Student: The target is Stage 0 sporulation protein A homolog from Eubacteriales: MIHIAIVEDEAFYVQQIQNYMERYRQESRREISVTVYSDGEDILDNYKGDYDIILMDIQMRFMDGMTAAKNIRKLDDAVVIMFITNMTQYAVQGYEVDALDYIIKPVEYFAFSQKLEKAVGRIRRRKRFYVTIPVEEGIQKLDVSSIYYIEARGHQAVYRTDSGAYTARAALKDLEGAMEQHGFYRCSKGYLVNMNLVEGISGGDCIIHGEKIPIGRSKKKEFMECLIRYMNMEGN

The starting nanobody, numbered sequentially like the target, is: QVQLQESGGGLVQAGGSLRLSCAASGSIVSSNSTTWYRQAPGKQREWVATMTRDGYLLYASSVEGRFTLSRDNAKNTVYLQMNSLKPEDTAVYYCNLRKGGERYWGQGTQVTVSS

Computed backbone of the complex, before any changes:
Amino acid sequence: MIHIAIVEDEAFYVQQIQNYMERYRQESRREISVTVYSDGEDILDNYKGDYDIILMDIQMRFMDGMTAAKNIRKLDDAVVIMFITNMTQYAVQGYEVDALDYIIKPVEYFAFSQKLEKAVGRIRRRKRFYVTIPVEEGIQKLDVSSIYYIEARGHQAVYRTDSGAYTARAALKDLEGAMEQHGFYRCSKGYLVNMNLVEGISGGDCIIHGEKIPIGRSKKKEFMECLIRYMNMEGN
Amino acid sequence: QVQLQESGGGLVQAGGSLRLSCAASGSIVSSNSTTWYRQAPGKQREWVATMTRDGYLLYASSVEGRFTLSRDNAKNTVYLQMNSLKPEDTAVYYCNLRKGGERYWGQGTQVTVSS
């Protein structure tokens, strides 16, 4: 899901951009969520850093878009910012806020779609958390969000990730506290699972990455409570 | 309806200080963003500073380091402390509060900075 914010105070342009966004969604087959703000202050007012791309008009009634972008960068240095404007004289100031590009009004769909596809290609991961694990040939750095689960194997821990399996000398009891901060749960003596990636439960097992991972009998109630919280937090 | 009243404006020499107050009706300052704007004669309204709903303090580059926002929730009041004032700070200062998608404005307070 790509989260896009549109900041524009003129209803005509809001409607035009929303129409183009719907066409782009259908043609690209990308999953896109759109939130519209009518002012630069509105997007700042409870900013949680939840957008991948911000489409921003510069000339607005209350807080102009360049001012809004500068303040967004104080809160979020990763979001892709792209201006949609009739004011090209701000190109140098766009560098100051690390803006990707400008779309010049009046907006044509082809130009919009091309620039938006460029912006999608520049989406950066927010607040990446890494763990560093000692492996046989040295040190491996892993993105925590890529780890499905950690399996105990004797005196070793096997990290199952989207890029493969990594084995380190560690006990799950020693990893549990640190990994819980990233949504992991010790569902049994042999497994520490990423609750953000659990697909469901079947027959006393949790389903993750198409695999069945056993849930300890004493952990089953707590696991269900945790899973419901994670599913509710991610539903929308 | 929200009612806002600015106060604390006046005449001051360059380098001086003033503290503006924005008093709101009801207990709404702690849960809504409050913004100061200013407008000099013949010029467009200019954003000065915002206290966001989450408590972030945002300042225009022209005032950063000289102006400071604060609030008193018990008095339902937001303050703008203006230090090291310059003649170009001369304007009518307006308080704005956003609630439920609506903007509420005070009548403004005059700040005049003489050289």
């Amino acid at each position: 899901m790509i989260h896009i914010a549109i900041v524009e105070d003129e209803a005509f342009y809001v409607q035009q951009i929303q129409n183009y966004m719907e066409r782009y969604r259908q043609e690209s087959r990308r999953e896109i969520s759109v939130t519209v703000y009518s002012d630069g202050e509105d997007i700042l007012d409870n900013y949680k850093g939840d957008y991948d791309i911000i489409l921003m008009d510069i000339q607005m009634r209350f807080m102009d878009g360049m001012t809004a972008a500068k303040n967004i960068r104080k809160l979020d240095d990763a979001v892709v910012i792209m201006f949609i404007t009739n004011m090209t004289q701000y190109a140098v100031q766009g560098y100051e806020v690390d803006a990707l590009d400008y779309i010049i009004k009046p907006v044509e769909y082809f130009a919009f779609s091309q620039k938006l596809e460029k912006a999608v290609g520049r989406i950066r991961r927010r607040k990446r958390f890494y763990v560093t694990i000692p492996v046989e040939e040295g040190i491996q750095k892993l993105d925590v969000s890529s780890i499905y689960y950690i399996e105990a194997r004797g005196h070793q821990a096997v990290y199952r990730t989207d890029s493969g399996a990594y084995t380190a000398r560690a006990a799950l009891k020693d990893l549990e506290g640190a990994m819980e901060q990233h949504g992991f749960y010790r569902c049994s003596k042999g497994y520490l699972v990423n609750m953000n990636l659990v697909e469901g439960i079947s027959g006393g097992d949790c389903i993750i990455h198409g695999e069945k991972i056993p849930i300890g009998r004493s952990k089953k109630k707590e696991f269900m409570e945790c899973l419901i919280r994670y599913m509710n937090m991610e539903g929308n | 309806q929200v009612q806002l009243q600015e106060s604390g404006g006046g005449l001051v020499q360059a380098g001086g200080s003033l503290r503006l107050s924005c008093a709101a009706s009801g207990s709404i300052v702690s849960s809504n963003s409050t913004t100061w704007y200013r407008q000099a004669p013949g010029k467009q309204r200019e954003w000065v500073a915002t206290m966001t709903r989450d408590g972030y303090l945002l300042y225009a580059s022209s005032v950063e380091g000289r102006f400071t926002l604060s609030r008193d929730n018990a008095k339902n009041t937001v303050y703008l402390q203006m230090n090291s004032l310059k003649p170009e700070d001369t304007a009518v200062y307006y308080c704005n509060l956003r609630k439920g998608g609506e903007r509420y404005w005070g009548q403004g307070t005059q700040v005049t900075v003489s050289s």

All structures and binding outcomes here are computed predictions, untested by experiment.

What does L58F in the binder's CDR2 do?

Tutor: Predicted affinity increases, and this candidate becomes the reference, our basis for comparison. Leucine rests against target L44 and N71; phenylalanine also reaches K74 and L75. The larger ring probably covers this helical surface more fully.

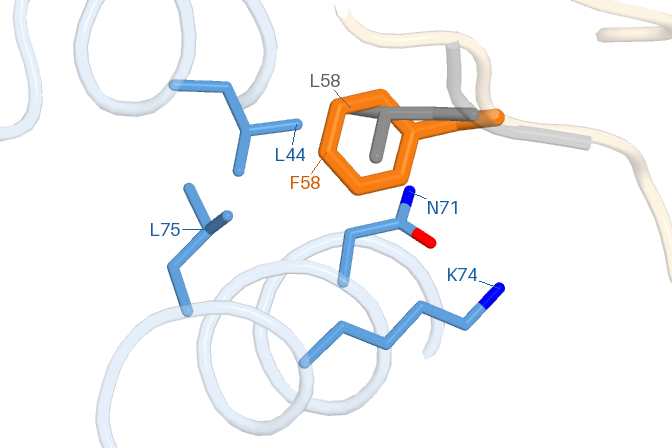
L58F beside target L44, N71, K74 and L75, with the old side chain gray, the new one orange and target residues blue. Each close-up shows one of several predicted models, with close polar atoms joined by dashes; the text goes by what most predictions agree on, which may be fewer bonds.

Student: What about adding S31I in CDR1 with T52N and Y56K in CDR2?

Tutor: Together they are expected to enhance affinity, so all three carry forward. Where threonine only grazes target D45, N52 packs against it and hydrogen-bonds to the L44 backbone. Binder position 31 has no steady contact, and 56 stays against target L75. The new bond may outweigh losses elsewhere, including binder T50's bond to target E41, but no mutation is isolated.

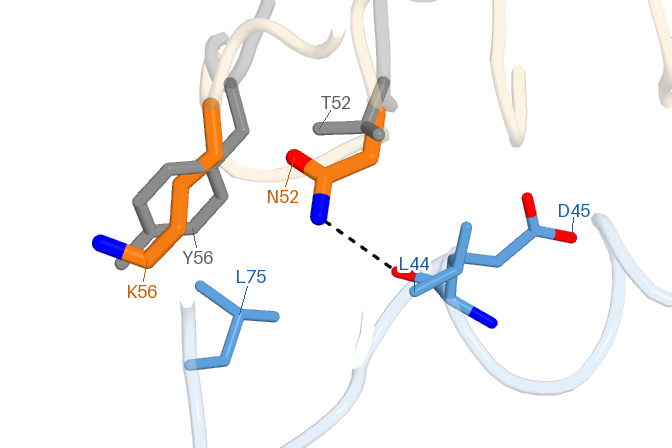
Y56K and T52N with target L44, D45 and L75.

Student: And I28T in CDR1 with T50I and K56N in CDR2?

Tutor: Predicted affinity decreases sharply, so the reference stands. Binder position 28 remains off the interface, and 56 still touches target L75. Isoleucine turns position 50's glancing contact with target E41 into packing, possibly a poor match for a carboxylate, though that hardly explains so large a drop.

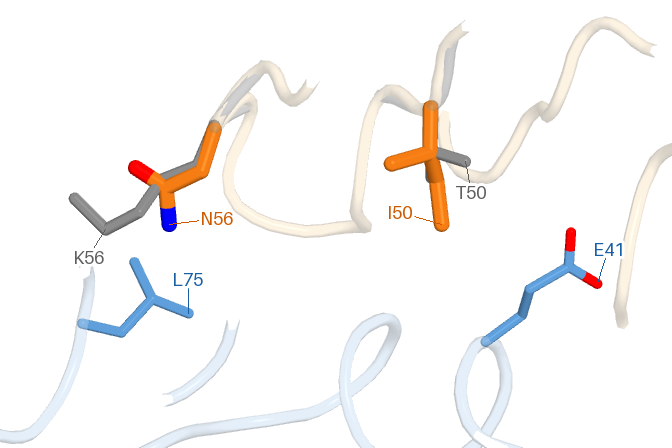
K56N and T50I with target E41 and L75, the old binder overlaid on the new pose.

Student: What does T50I do alone?

Tutor: It is expected to reduce affinity and is dropped. Threonine brushes target E41 and M63, while isoleucine here holds no steady contact. A small polar side chain may sit more comfortably near the acid.

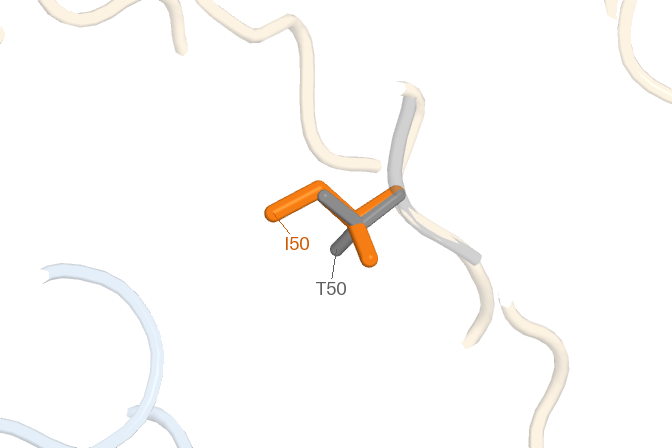
T50I, with the old binder overlaid on the new pose.

Student: How about S33K in CDR1 with N52R and D54E in CDR2?

Tutor: Predicted affinity decreases greatly, and the candidate cannot be placed reliably on the target. In the reference, binder S33 and N52 lie by target D45, and binder D54 pairs with target K48. Longer side chains might crowd this area, but there are no dependable new contacts to confirm it.

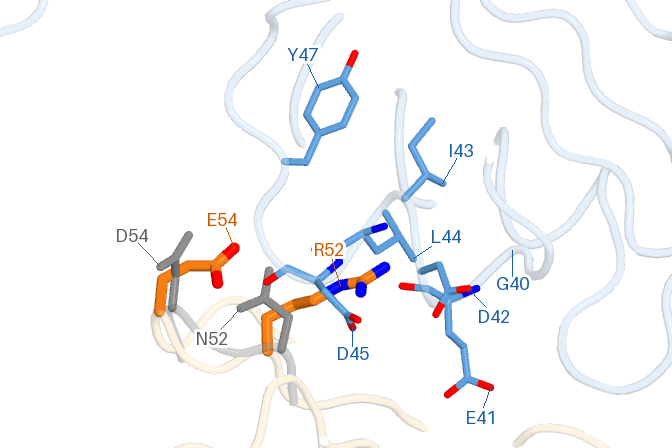
N52R and D54E overlaid on the earlier pose, with target G40 through D45 and Y47.

Student: And D54Q by itself?

Tutor: Predicted affinity is about unchanged, so the reference stays. The salt bridge to target K48 gives way to a hydrogen bond with N46 in the same loop, apparently an even trade.

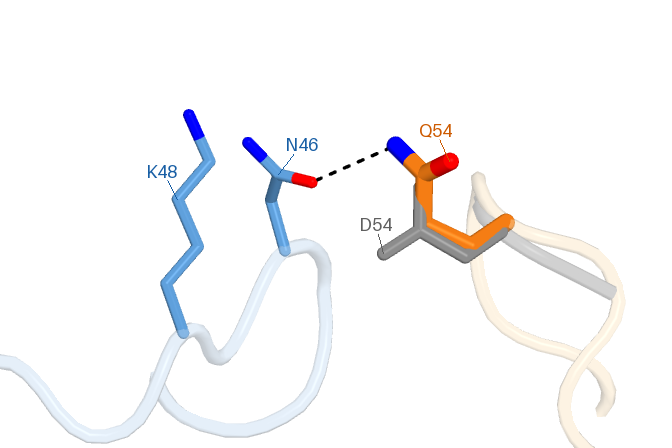
D54Q with target N46 and K48.

Student: What happens with T35K in CDR1, F58Y in CDR2 and R98K in CDR3?

Tutor: These are expected to reduce affinity severely, and no trustworthy pose emerges. In the reference, T35 hydrogen-bonds to target E41, F58 covers the patch around target L75, and R98 forms salt bridges with target D42 and D45. Disturbing any of these could be responsible.

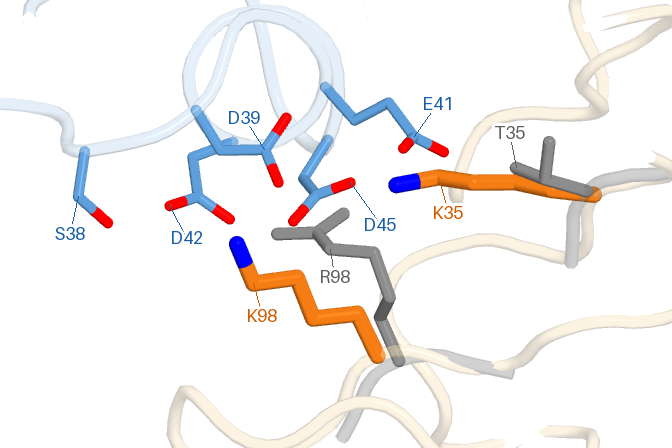
R98K and T35K overlaid on the earlier pose, with target S38, D39, E41, D42 and D45.

Student: What about T35S, D54Q and K56N?

Tutor: Predicted affinity increases, making this the new reference. The smaller S35 keeps the hydrogen bond to target E41 without packing against it. Q54 trades the bridge to target K48 for contact with N46 and a bond to the Y47 backbone, while N56 still meets target L75. The pose shifts, binder T50 regains its bond to target E41, and binder R53 gains a salt bridge to target D45. The polar groups seem better aligned overall.

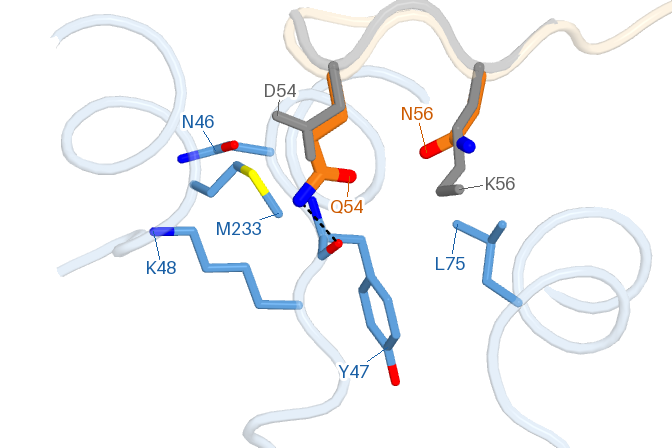
D54Q and K56N with target N46, Y47, K48 and L75, the old binder overlaid on the new pose.

Student: From there, what do T50I and R53K in CDR2 do with G100D in CDR3?

Tutor: They are expected to reduce affinity and are not kept. I50 touches target E41 but cannot hydrogen-bond to it. K53 retains the backbone bond to target D45, losing the salt bridge and the N46 contact. Binder position 100 has no steady contact either way, so the lost polar interactions are the likelier cause.

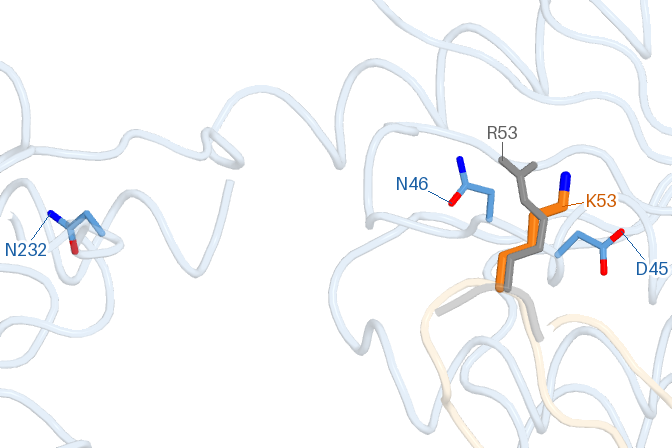
R53K with target D45, N46 and N232.

Student: And S35T with T50I and R53K?

Tutor: Predicted affinity decreases steeply. T35 adds packing on target E41, and K53 keeps the salt bridge to target D45 this time. However, binder positions 50 and 54 lose their bonds to target E41 and Y47, respectively. Two bulkier neighbours may suit E41 especially poorly.

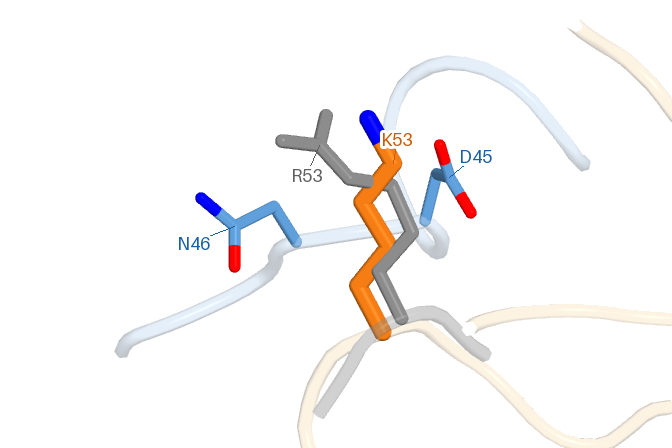
R53K with target D45 and N46, the old binder overlaid on the new pose.

Student: What if T50I comes with G100D and E102V in CDR3?

Tutor: That combination is expected to reduce affinity. Neither CDR3 position engages the target steadily, before or after, so suspicion falls on I50, which replaces a hydrogen bond to target E41 with mere packing.

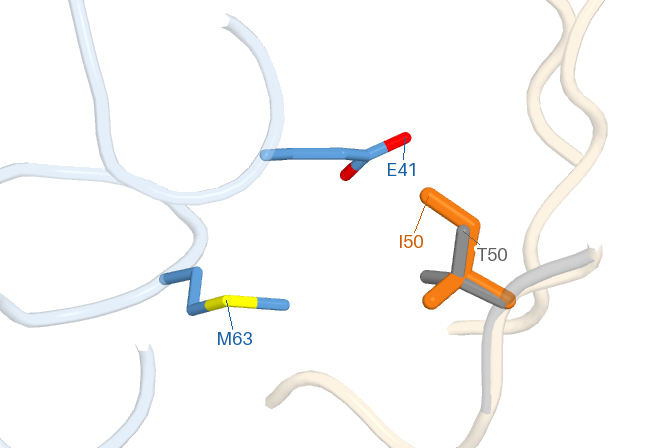
T50I with target E41 and M63, the old binder overlaid on the new pose.

Student: How does T50I alone compare with this reference?

Tutor: Predicted affinity decreases. The bond to target E41 again becomes packing, and binder F58 exchanges target L44 for K74. Since isoleucine also hurts the earlier reference, which lacks that bond, the preference probably involves size or polarity as well.

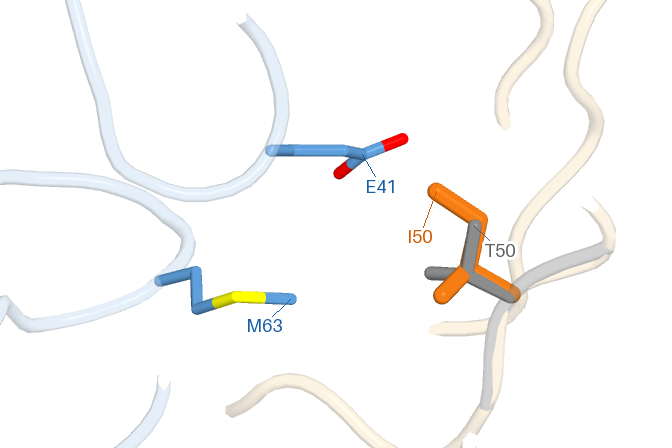
T50I alone near target E41 and M63, the old binder overlaid on the new pose.

Student: And S35T alone?

Tutor: This reversal is expected to reduce affinity, so serine stays. Both residues hydrogen-bond to target E41, but threonine also presses against it, and binder T50 loses its own bond there. The extra methyl group may keep E41 from engaging both hydroxyls.

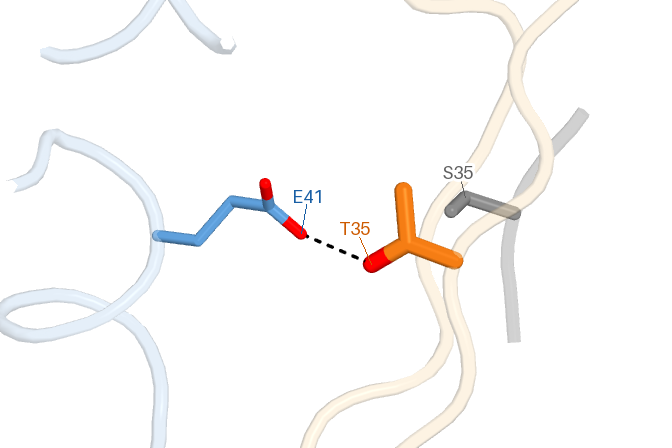
S35T with target E41.

Student: What about S33N with F58N and Y59F in CDR2?

Tutor: A large decrease in affinity is predicted. N58 loses the ring's contacts with target L44, N71 and L75, N33 loses serine's bond to target D45, and binder position 59 remains peripheral. Binder N52 and R53 also lose their bonds to the target backbone. Weakening both the packing and the polar network plausibly explains the drop.

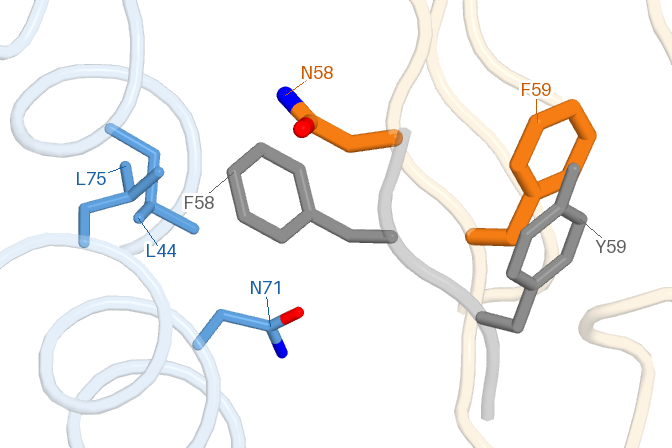
F58N and Y59F with target L44, N71 and L75.

Student: And S33N with R53K and R98T?

Tutor: These are expected to reduce affinity greatly. N33 touches target D45 without serine's hydrogen bond, K53 only skims it, and T98 loses arginine's bridges to target D42 and D45. All three loosen the hold on D45, a likely shared cause.

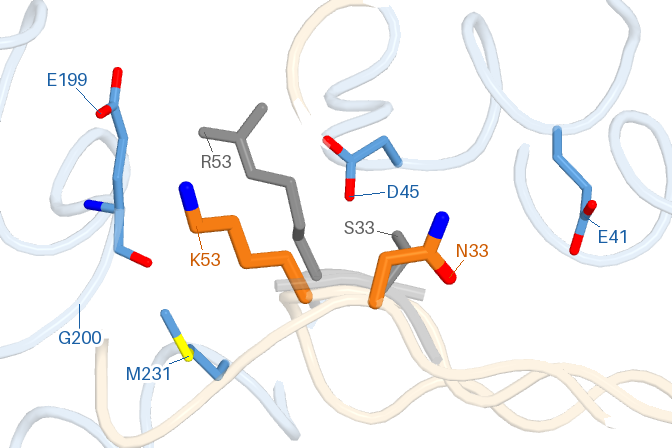
R53K and S33N with target E41, D45 and M231, the old binder overlaid on the new pose.

Student: How do S33G, F58Y and Y59F fare?

Tutor: Predicted affinity decreases. G33 has no hydroxyl to offer target D45, Y58 keeps target N71 and L75 but loses L44, and F59 makes only faint contact, as tyrosine does. The pose shifts, and binder R53 and Q54 lose their bonds to the target backbone. The mutations' separate effects remain unclear.

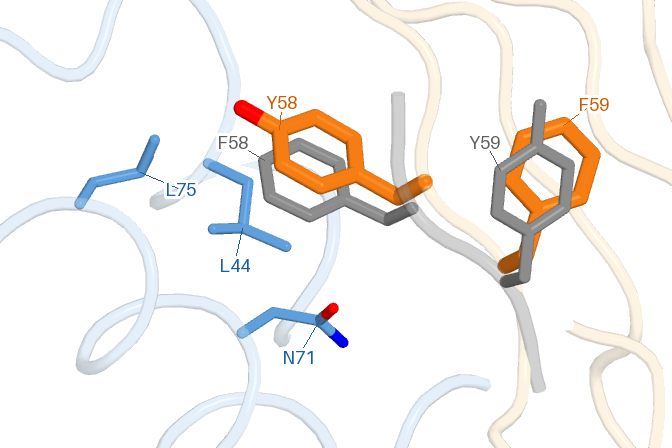
F58Y and Y59F with target L44, N71 and L75.

Student: What about N32Y in CDR1 with N56Y and R98L?

Tutor: Predicted affinity holds roughly level, and the reference is retained. Binder position 32 still has no steady contact, and 56 still meets target L75. L98 gives up arginine's salt bridges but lies against target E41 and D45, while binder S33 and G100 gain hydrogen bonds to D45. These may compensate, suggesting that arginine is replaceable here.

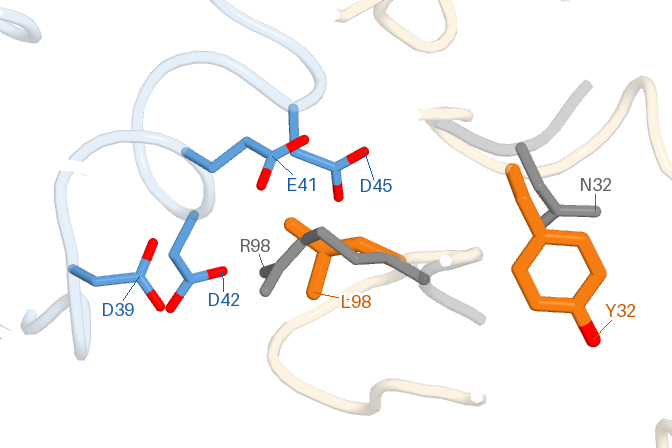
R98L and N32Y with target D39, E41, D42 and D45.

Student: Which candidate comes out best overall?

Tutor: The one carrying S31I, T35S, T52N, D54Q, Y56N and L58F relative to the start. Its predicted affinity is far higher, and its interface is modelled with confidence: QVQLQESGGGLVQAGGSLRLSCAASGSIVSINSTSWYRQAPGKQREWVATMNRQGNLFYASSVEGRFTLSRDNAKNTVYLQMNSLKPEDTAVYYCNLRKGGERYWGQGTQVTVSS

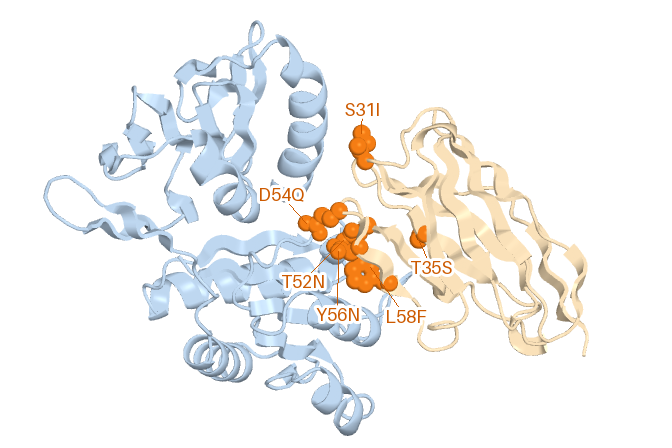
The final complex, with the target pale blue, the binder pale orange and side chains that differ from the start as orange spheres.

Student: So what does this target want from a binder?

Tutor: The predictions favor hydroxyl groups around target E41, supplied by binder S35, Y37 and T50, and a phenylalanine at 58 across target L44, N71 and L75. Single mutations support the choices at 35, 50 and 58.

Combined mutations suggest keeping a polar network along target L44 to Y47, through binder S33, N52, R53 and Q54. Binder R98 complements target D42 and D45, though leucine is tolerated in one combination, and several side chains at 56 can reach target L75.

Other contacts come from positions never varied: binder Y37, W47 and W105 cover target F62, M63 and T67, binder R103 pairs with target D39 and E41, and binder E64 pairs with target K74.

The predictions disfavor isoleucine at 50, extra bulk at 35, and combinations that remove the ring at 58, put long basic residues at 33 and 52, or strip target D45 of its polar partners.